# Mutations in an antibody Fv modelled against a LexA family regulator

The target was a LexA family transcriptional regulator from Escherichia coli.

Target sequence: MTTLTQCQQQVLDMLISYQKERGFPPTNQEVATMLGYRSVNAAVEHLRALEKKGVITIKRGVARGITLHTAVPDDDRDGAGLTRSLM

Starting Fv, numbered sequentially along each chain: VH: QVQLQESGPGLVKPSETLSLTCTVSGYSITRFAYWNWIRQPFGKGLEWMGYISYSGTTNFNPSLKNRVTISRDTSKNQFSLKLSSVTAADTAVYYCARSVGFLLFDYWGQGTTVTVSS VL: DIQMTQSPSSLSASVGDRVTITCRASQDIEKDLNWYQQKPGKAPKLLIYYASNLESGVPSRFSGSGSGTDYTFTISSLQPEDIATYFCQQYYESPSTFGGGTKLEIK

The structures and binding effects described here, however plausible, were computed and not measured.

Variant 1. VL Y91→T replaced a CDR-L3 tyrosine that lay against target C7 and hydrogen-bonded to target Y37. The predicted outcome was a loss of binding relative to the reference, the best design so far, which here was the starting Fv. No reliable binding mode emerged. Threonine kept a hydroxyl but probably lacked the reach to bridge these residues.

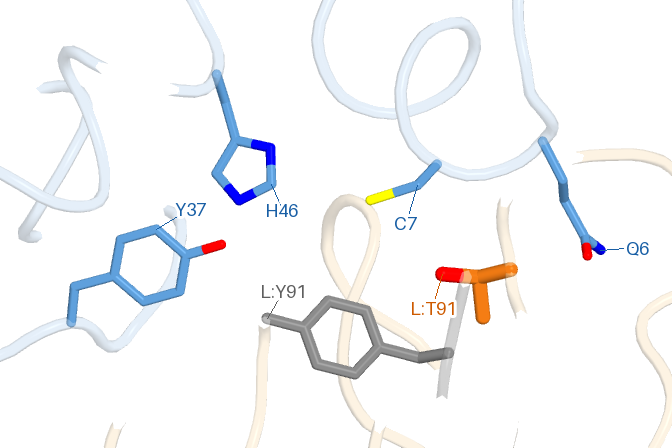
VL Y91→T near target Q6, C7, Y37 and H46, with the old side chain gray, the new one orange and target residues blue. In every panel, a dashed line is a polar contact in that particular model; a bond that most other predictions lack is treated as absent in the text.

Variant 2. VH Y54→P in CDR-H2 was combined with VL Y50→W in CDR-L2. VH Y54 had grazed target D13 and S17, while VL Y50 had rested on helical target residues A42, E45 and H46 and hydrogen-bonded to E45. The pair was predicted to hinder binding, and the complex could not be modelled with confidence. Either the loss of the VL tyrosine's hydroxyl or proline's constraint on the VH backbone might have been responsible.

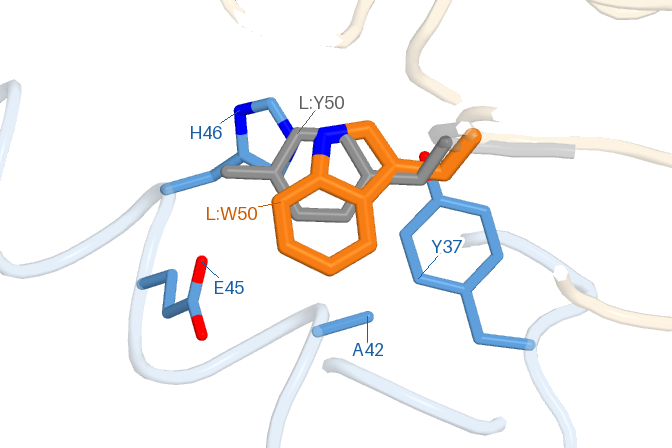
VL Y50→W near target Y37, A42, E45 and H46.

Variant 3. VL E55→G removed a CDR-L2 glutamate that only brushed target G36. Introduced into the reference, it impaired predicted binding and left the Fv's placement uncertain. So faint a contact did not explain the loss.

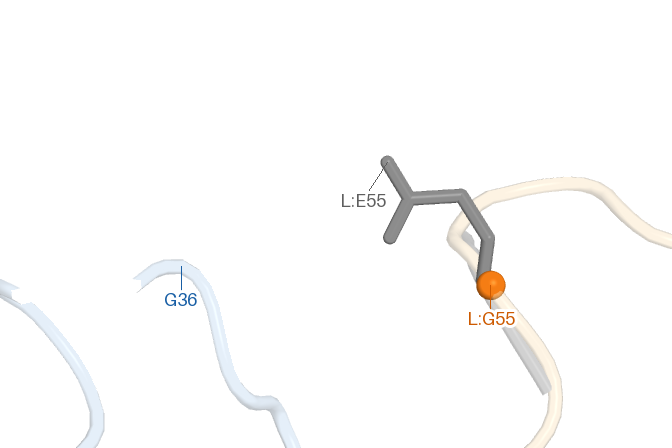
VL E55→G near target G36, with the variant laid onto the earlier design's pose.

Variant 4. VH F32→A shortened a CDR-H1 residue that lay against target M14, and VL Y50→S shortened the tyrosine at target A42, E45 and H46. Predicted affinity after these mutations was reduced, and no dependable pose was found. Each removed an aromatic surface from the interface, a likely cost that could not be divided between them.

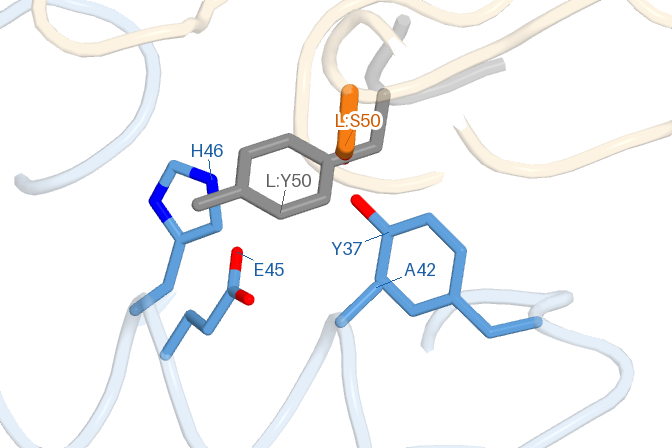
VL Y50→S near target Y37, A42, E45 and H46.

Variant 5. VL E93→Y exchanged a CDR-L3 glutamate, in marginal contact with target Q6, for a large aromatic residue. Computed binding came out weaker than for the reference. The variant had no well-defined placement, and the contacts offered no clear reason.

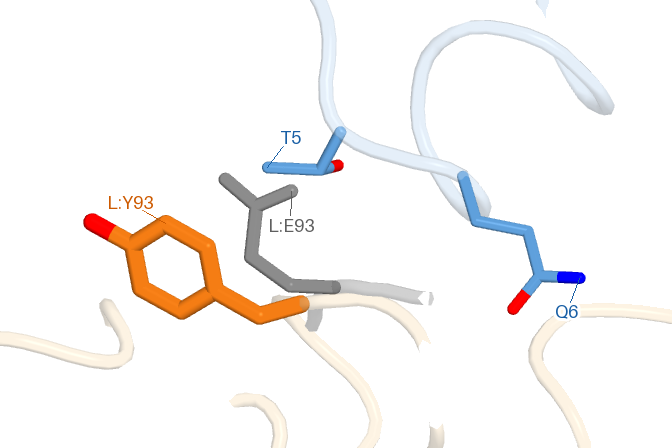
VL E93→Y near target T5 and Q6.

Variant 6. VH V100→G removed a CDR-H3 side chain that pressed against target L35, at the end of a helix. Set against the reference, this variant was a far stronger predicted binder and took its place. The pose shifted, leaving VH G100 skimming target M34, L35 and G36. The backbone of neighbouring VH G101 gained hydrogen bonds to target Q10 and the backbone of target M34, and VH F32 moved from target M14 to M34. VH Y34 lost its packing against target Q10, as did VL D32 against target C7. Glycine's small size or flexibility probably let the loop approach closely enough for backbone pairing, outweighing these losses.

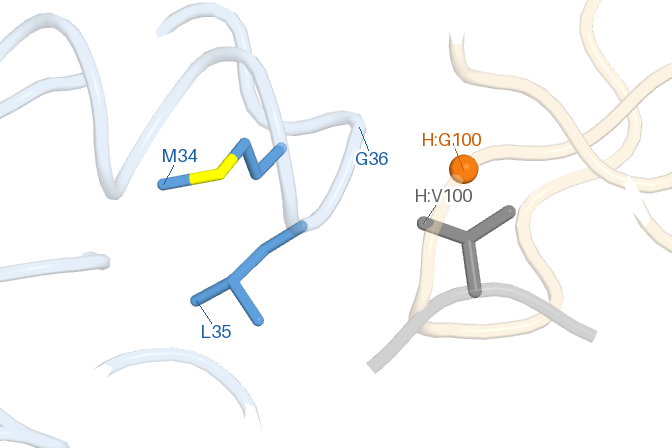
VH V100→G near target M34, L35 and G36.

Variant 7. VL N53→Y enlarged a CDR-L2 residue that lightly touched target S39 and A42. The predicted result for engagement of the target was an improvement, and the mutation was carried forward. The tyrosine settled against both residues, and VH F32 regained contact with target M14. The ring probably covered a surface, where a target loop meets a helix, that asparagine had scarcely reached.

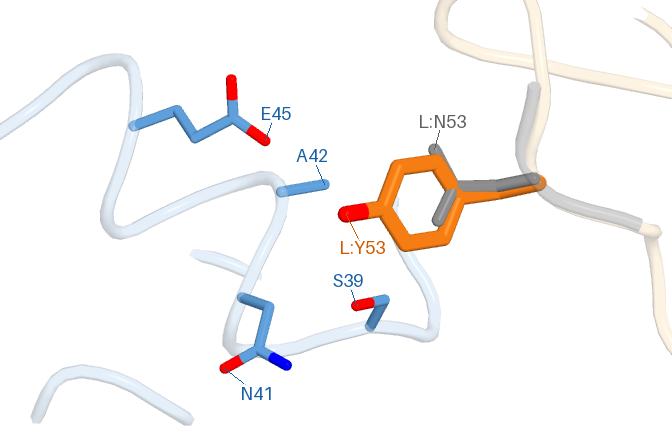
VL N53→Y near target S39, N41, A42 and E45.

Variant 8. VH G101→T was paired with VL E93→H. The glycine's backbone had hydrogen-bonded to target Q10 and M34, and the glutamate by now lay against target Q6. Together the mutations helped predicted binding, and both entered the reference. VH T101 gave up the Q10 bond but kept the backbone pairing with M34, added a side-chain hydrogen bond to the M34 backbone and nestled against target L35. VL H93 stayed against Q6. Threonine's hydroxyl and methyl groups seemed well suited to this helix end, although neither mutation was tested alone.

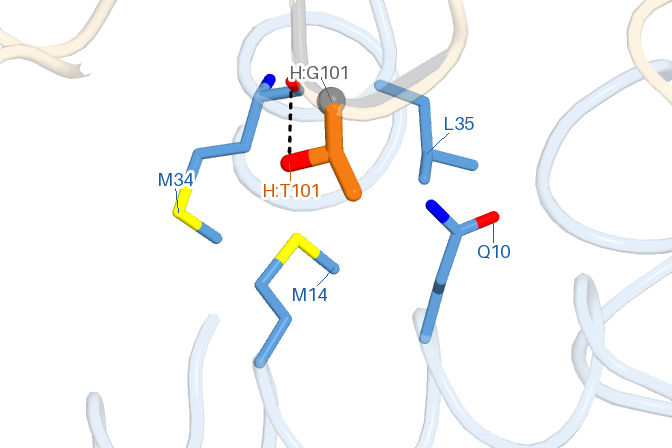
VH G101→T near target Q10, M14, M34 and L35.

Variant 9. VH G100→M placed a long side chain where glycine had skimmed target M34, L35 and G36. The change severely impaired modelled binding. Methionine lay against L35, and contacts formed with target Q6, C7 and Q10, but VH T101 lost its hydrogen bonds to M34 and VH F32 lost its packing there. The added bulk apparently held the loop away from the helix end.

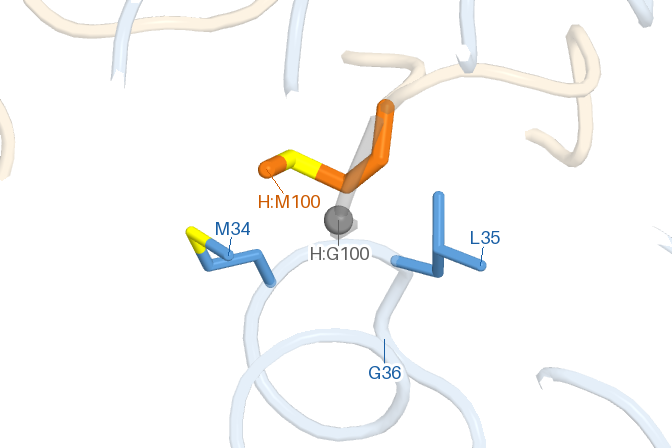
VH G100→M near target M34, L35 and G36.

Variant 10. VH G100→P put a rigid ring in place of the same lightly contacting glycine. Predicted affinity was greatly reduced. Proline met target L35, and packing returned at target C7 and Q10, yet VH T101 and F32 again lost their hold on target M34. Like methionine, proline seemed to prevent the close approach that glycine allowed.

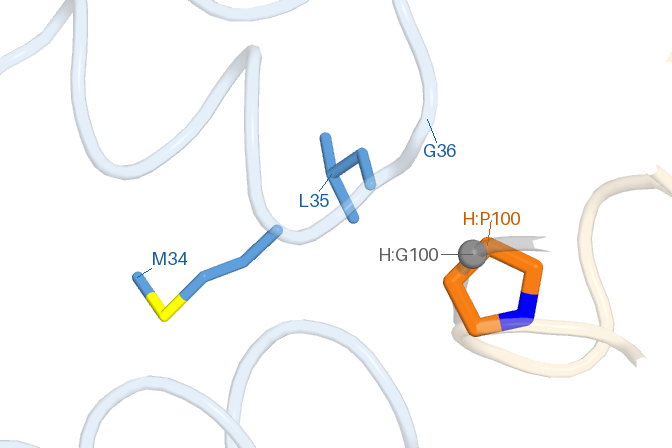
VH G100→P near target M34, L35 and G36.

Variant 11. VH T101→W was combined with VL Y92→W in CDR-L3. The threonine had hydrogen-bonded to target M34 and touched L35, and the tyrosine had rested on target T5. Computed binding came out much weaker than for the reference. VH W101 spread over target Q10, M14, L35 and L82, bonded to the Q10 backbone and kept the backbone pairing with M34, but threonine's side-chain bond was gone. VL W92 remained on T5 and VL Y53 reached target N41, while VL S94 lost its backbone hydrogen bond to target Q6. The wider contact may not have repaid the lost bonds, but either mutation could have been responsible.

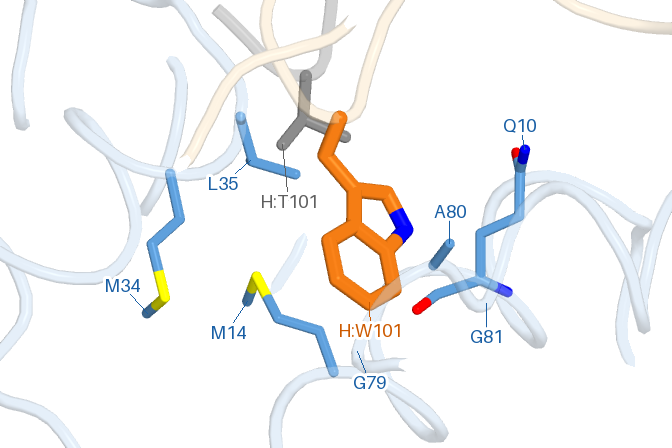
VH T101→W near target Q10, M14, M34, L35, G79, A80 and G81.

Variant 12. VH G100→V restored the starting residue in place of the glycine beside target M34, L35 and G36. Compared with the reference, this was a far weaker predicted binder, with no reliable binding mode. The mutations adopted in the meantime evidently did not remove the need for glycine.

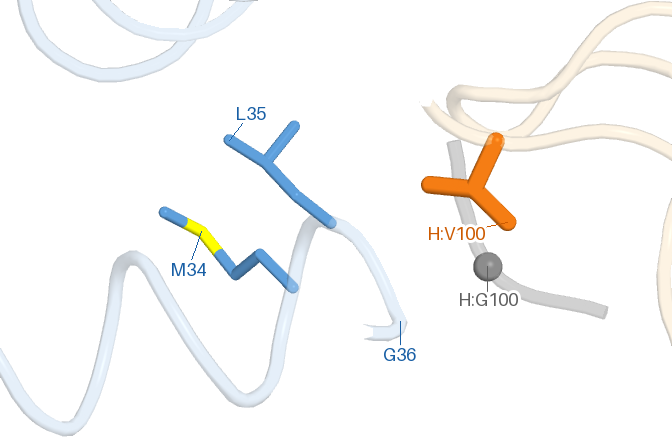
VH G100→V near target M34, L35 and G36.

Variant 13. VH G100→N, at the same glycine, accompanied VL D32→G, which removed a CDR-L1 aspartate in faint contact with target C7, Y37 and H46. The predicted outcome was a loss of binding, though smaller than with the other replacements of VH G100. Asparagine hydrogen-bonded to the backbone of target T33 and lay against G36. VL G32 made no lasting contact, and VL Y92 reached target C7. A polar side chain may have been easier to accommodate at the helix end, but the paired mutation left this uncertain.

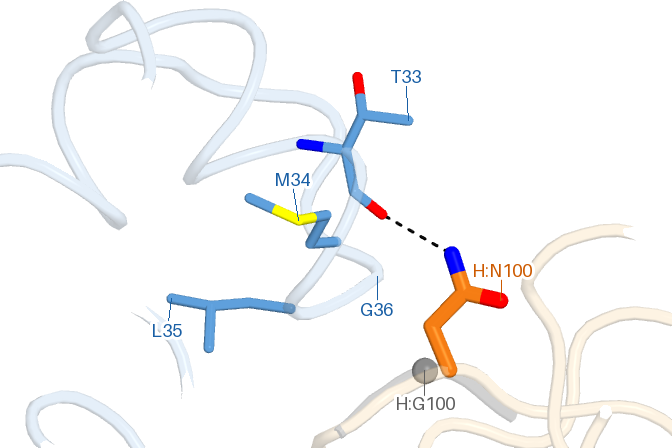
VH G100→N near target T33, M34, L35 and G36.

Variant 14. VL Y53→R was paired with VL Y91→F. In the reference, VL Y53 covered target S39 and A42 and also hydrogen-bonded to target E45, while VL Y91 hydrogen-bonded to target Y37. These mutations were predicted to hinder binding. Arginine formed a salt bridge with E45 and kept A42 but lost S39, and phenylalanine touched Y37 without the hydroxyl needed to bond to it. The salt bridge apparently did not offset these losses, whose separate costs were unknown.

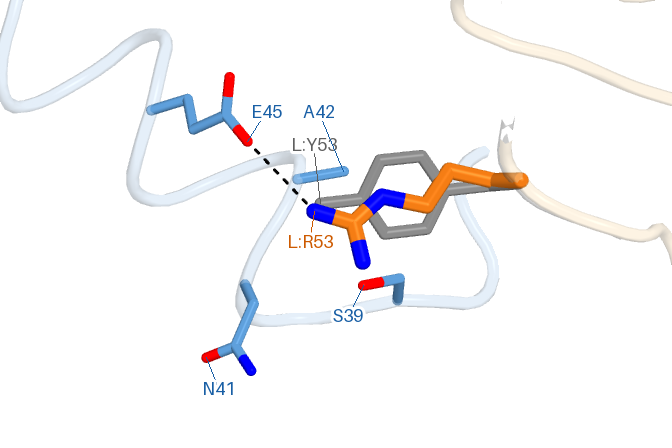
VL Y53→R near target S39, N41, A42 and E45.

Variant 15. VH T101→Y replaced the threonine that hydrogen-bonded to target M34 and touched L35. On its own, this change sharply impaired predicted binding. Tyrosine lay across target Q10, M14 and L35 and preserved the backbone pairing with M34, but, like tryptophan, lacked threonine's side-chain bond. A hydroxyl close to the main chain probably mattered more here than aromatic surface.

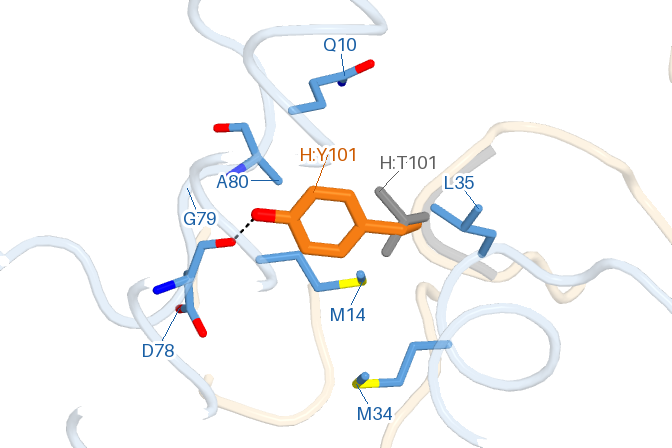
VH T101→Y near target Q10, M14, M34, L35, D78, G79 and A80.

Variant 16. VH L104→F enlarged a CDR-H3 leucine that rested on target Y37. Expected affinity was greatly reduced. Phenylalanine touched both target G36 and Y37, and framework residue VL Y49 gained packing against target S39. These contacts did not explain the loss, although the rigid ring may have fitted less well than leucine.

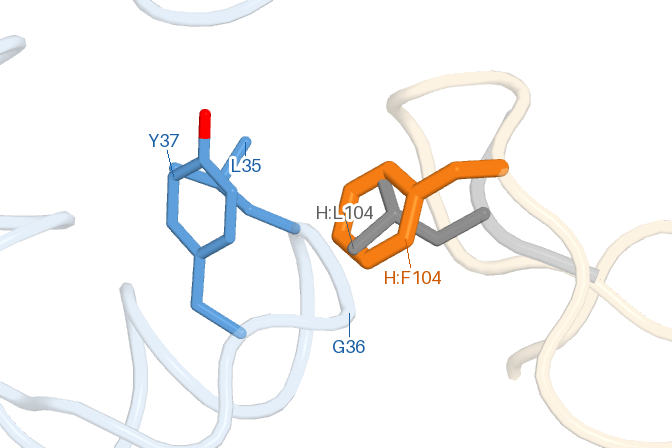
VH L104→F near target L35, G36 and Y37.

The best design overall was variant 8, which carried VH V100→G, VH G101→T, VL N53→Y and VL E93→H. It had a confidently modelled interface and was predicted to bind far better than the starting Fv.

Final sequence: VH: QVQLQESGPGLVKPSETLSLTCTVSGYSITRFAYWNWIRQPFGKGLEWMGYISYSGTTNFNPSLKNRVTISRDTSKNQFSLKLSSVTAADTAVYYCARSGTFLLFDYWGQGTTVTVSS VL: DIQMTQSPSSLSASVGDRVTITCRASQDIEKDLNWYQQKPGKAPKLLIYYASYLESGVPSRFSGSGSGTDYTFTISSLQPEDIATYFCQQYYHSPSTFGGGTKLEIK

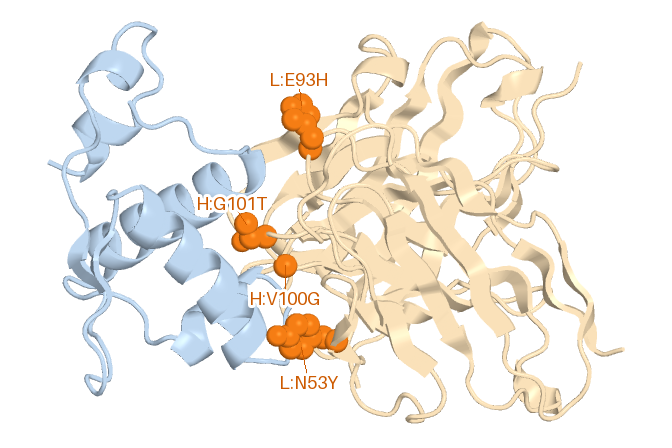
The final complex, with the target pale blue, the Fv pale orange and the side chains that differ from the start as orange spheres.

The predictions favored a close fit of CDR-H3 to the helix end at target M34 and L35. This called for glycine at VH 100 and was best served by a small hydrogen-bonding residue, threonine, at VH 101, with VH F32 lying against M34. VH F102, never varied, paired with the L35 backbone and set its ring among target C7, Q10, V11, L35, Y37 and H46. At VH 104, leucine was preferred to phenylalanine against Y37.

On VL, the predictions favored tyrosines, able both to cover surface and to hydrogen-bond: Y50 and Y53 at target A42 and E45, and Y91 at target Y37. VL Y49, also unvaried, bonded to the backbone of target R38 and S39. Complementary charges completed the modelled interface, with VL K31 meeting target E45, and VL E55 and VH D106 meeting target R38. VL Y92, H93 and S94 held the edge at target T5 and Q6.

The predictions argued against a side chain at VH 100, aromatic bulk at VH 101 or 104, and the replacements tried for VL E55 and the contacting VL tyrosines, although Y50, Y53 and Y92 were replaced only alongside other mutations. Added contact surface was a poor guide to predicted affinity, especially when it came at the expense of the hydrogen bonds to target M34.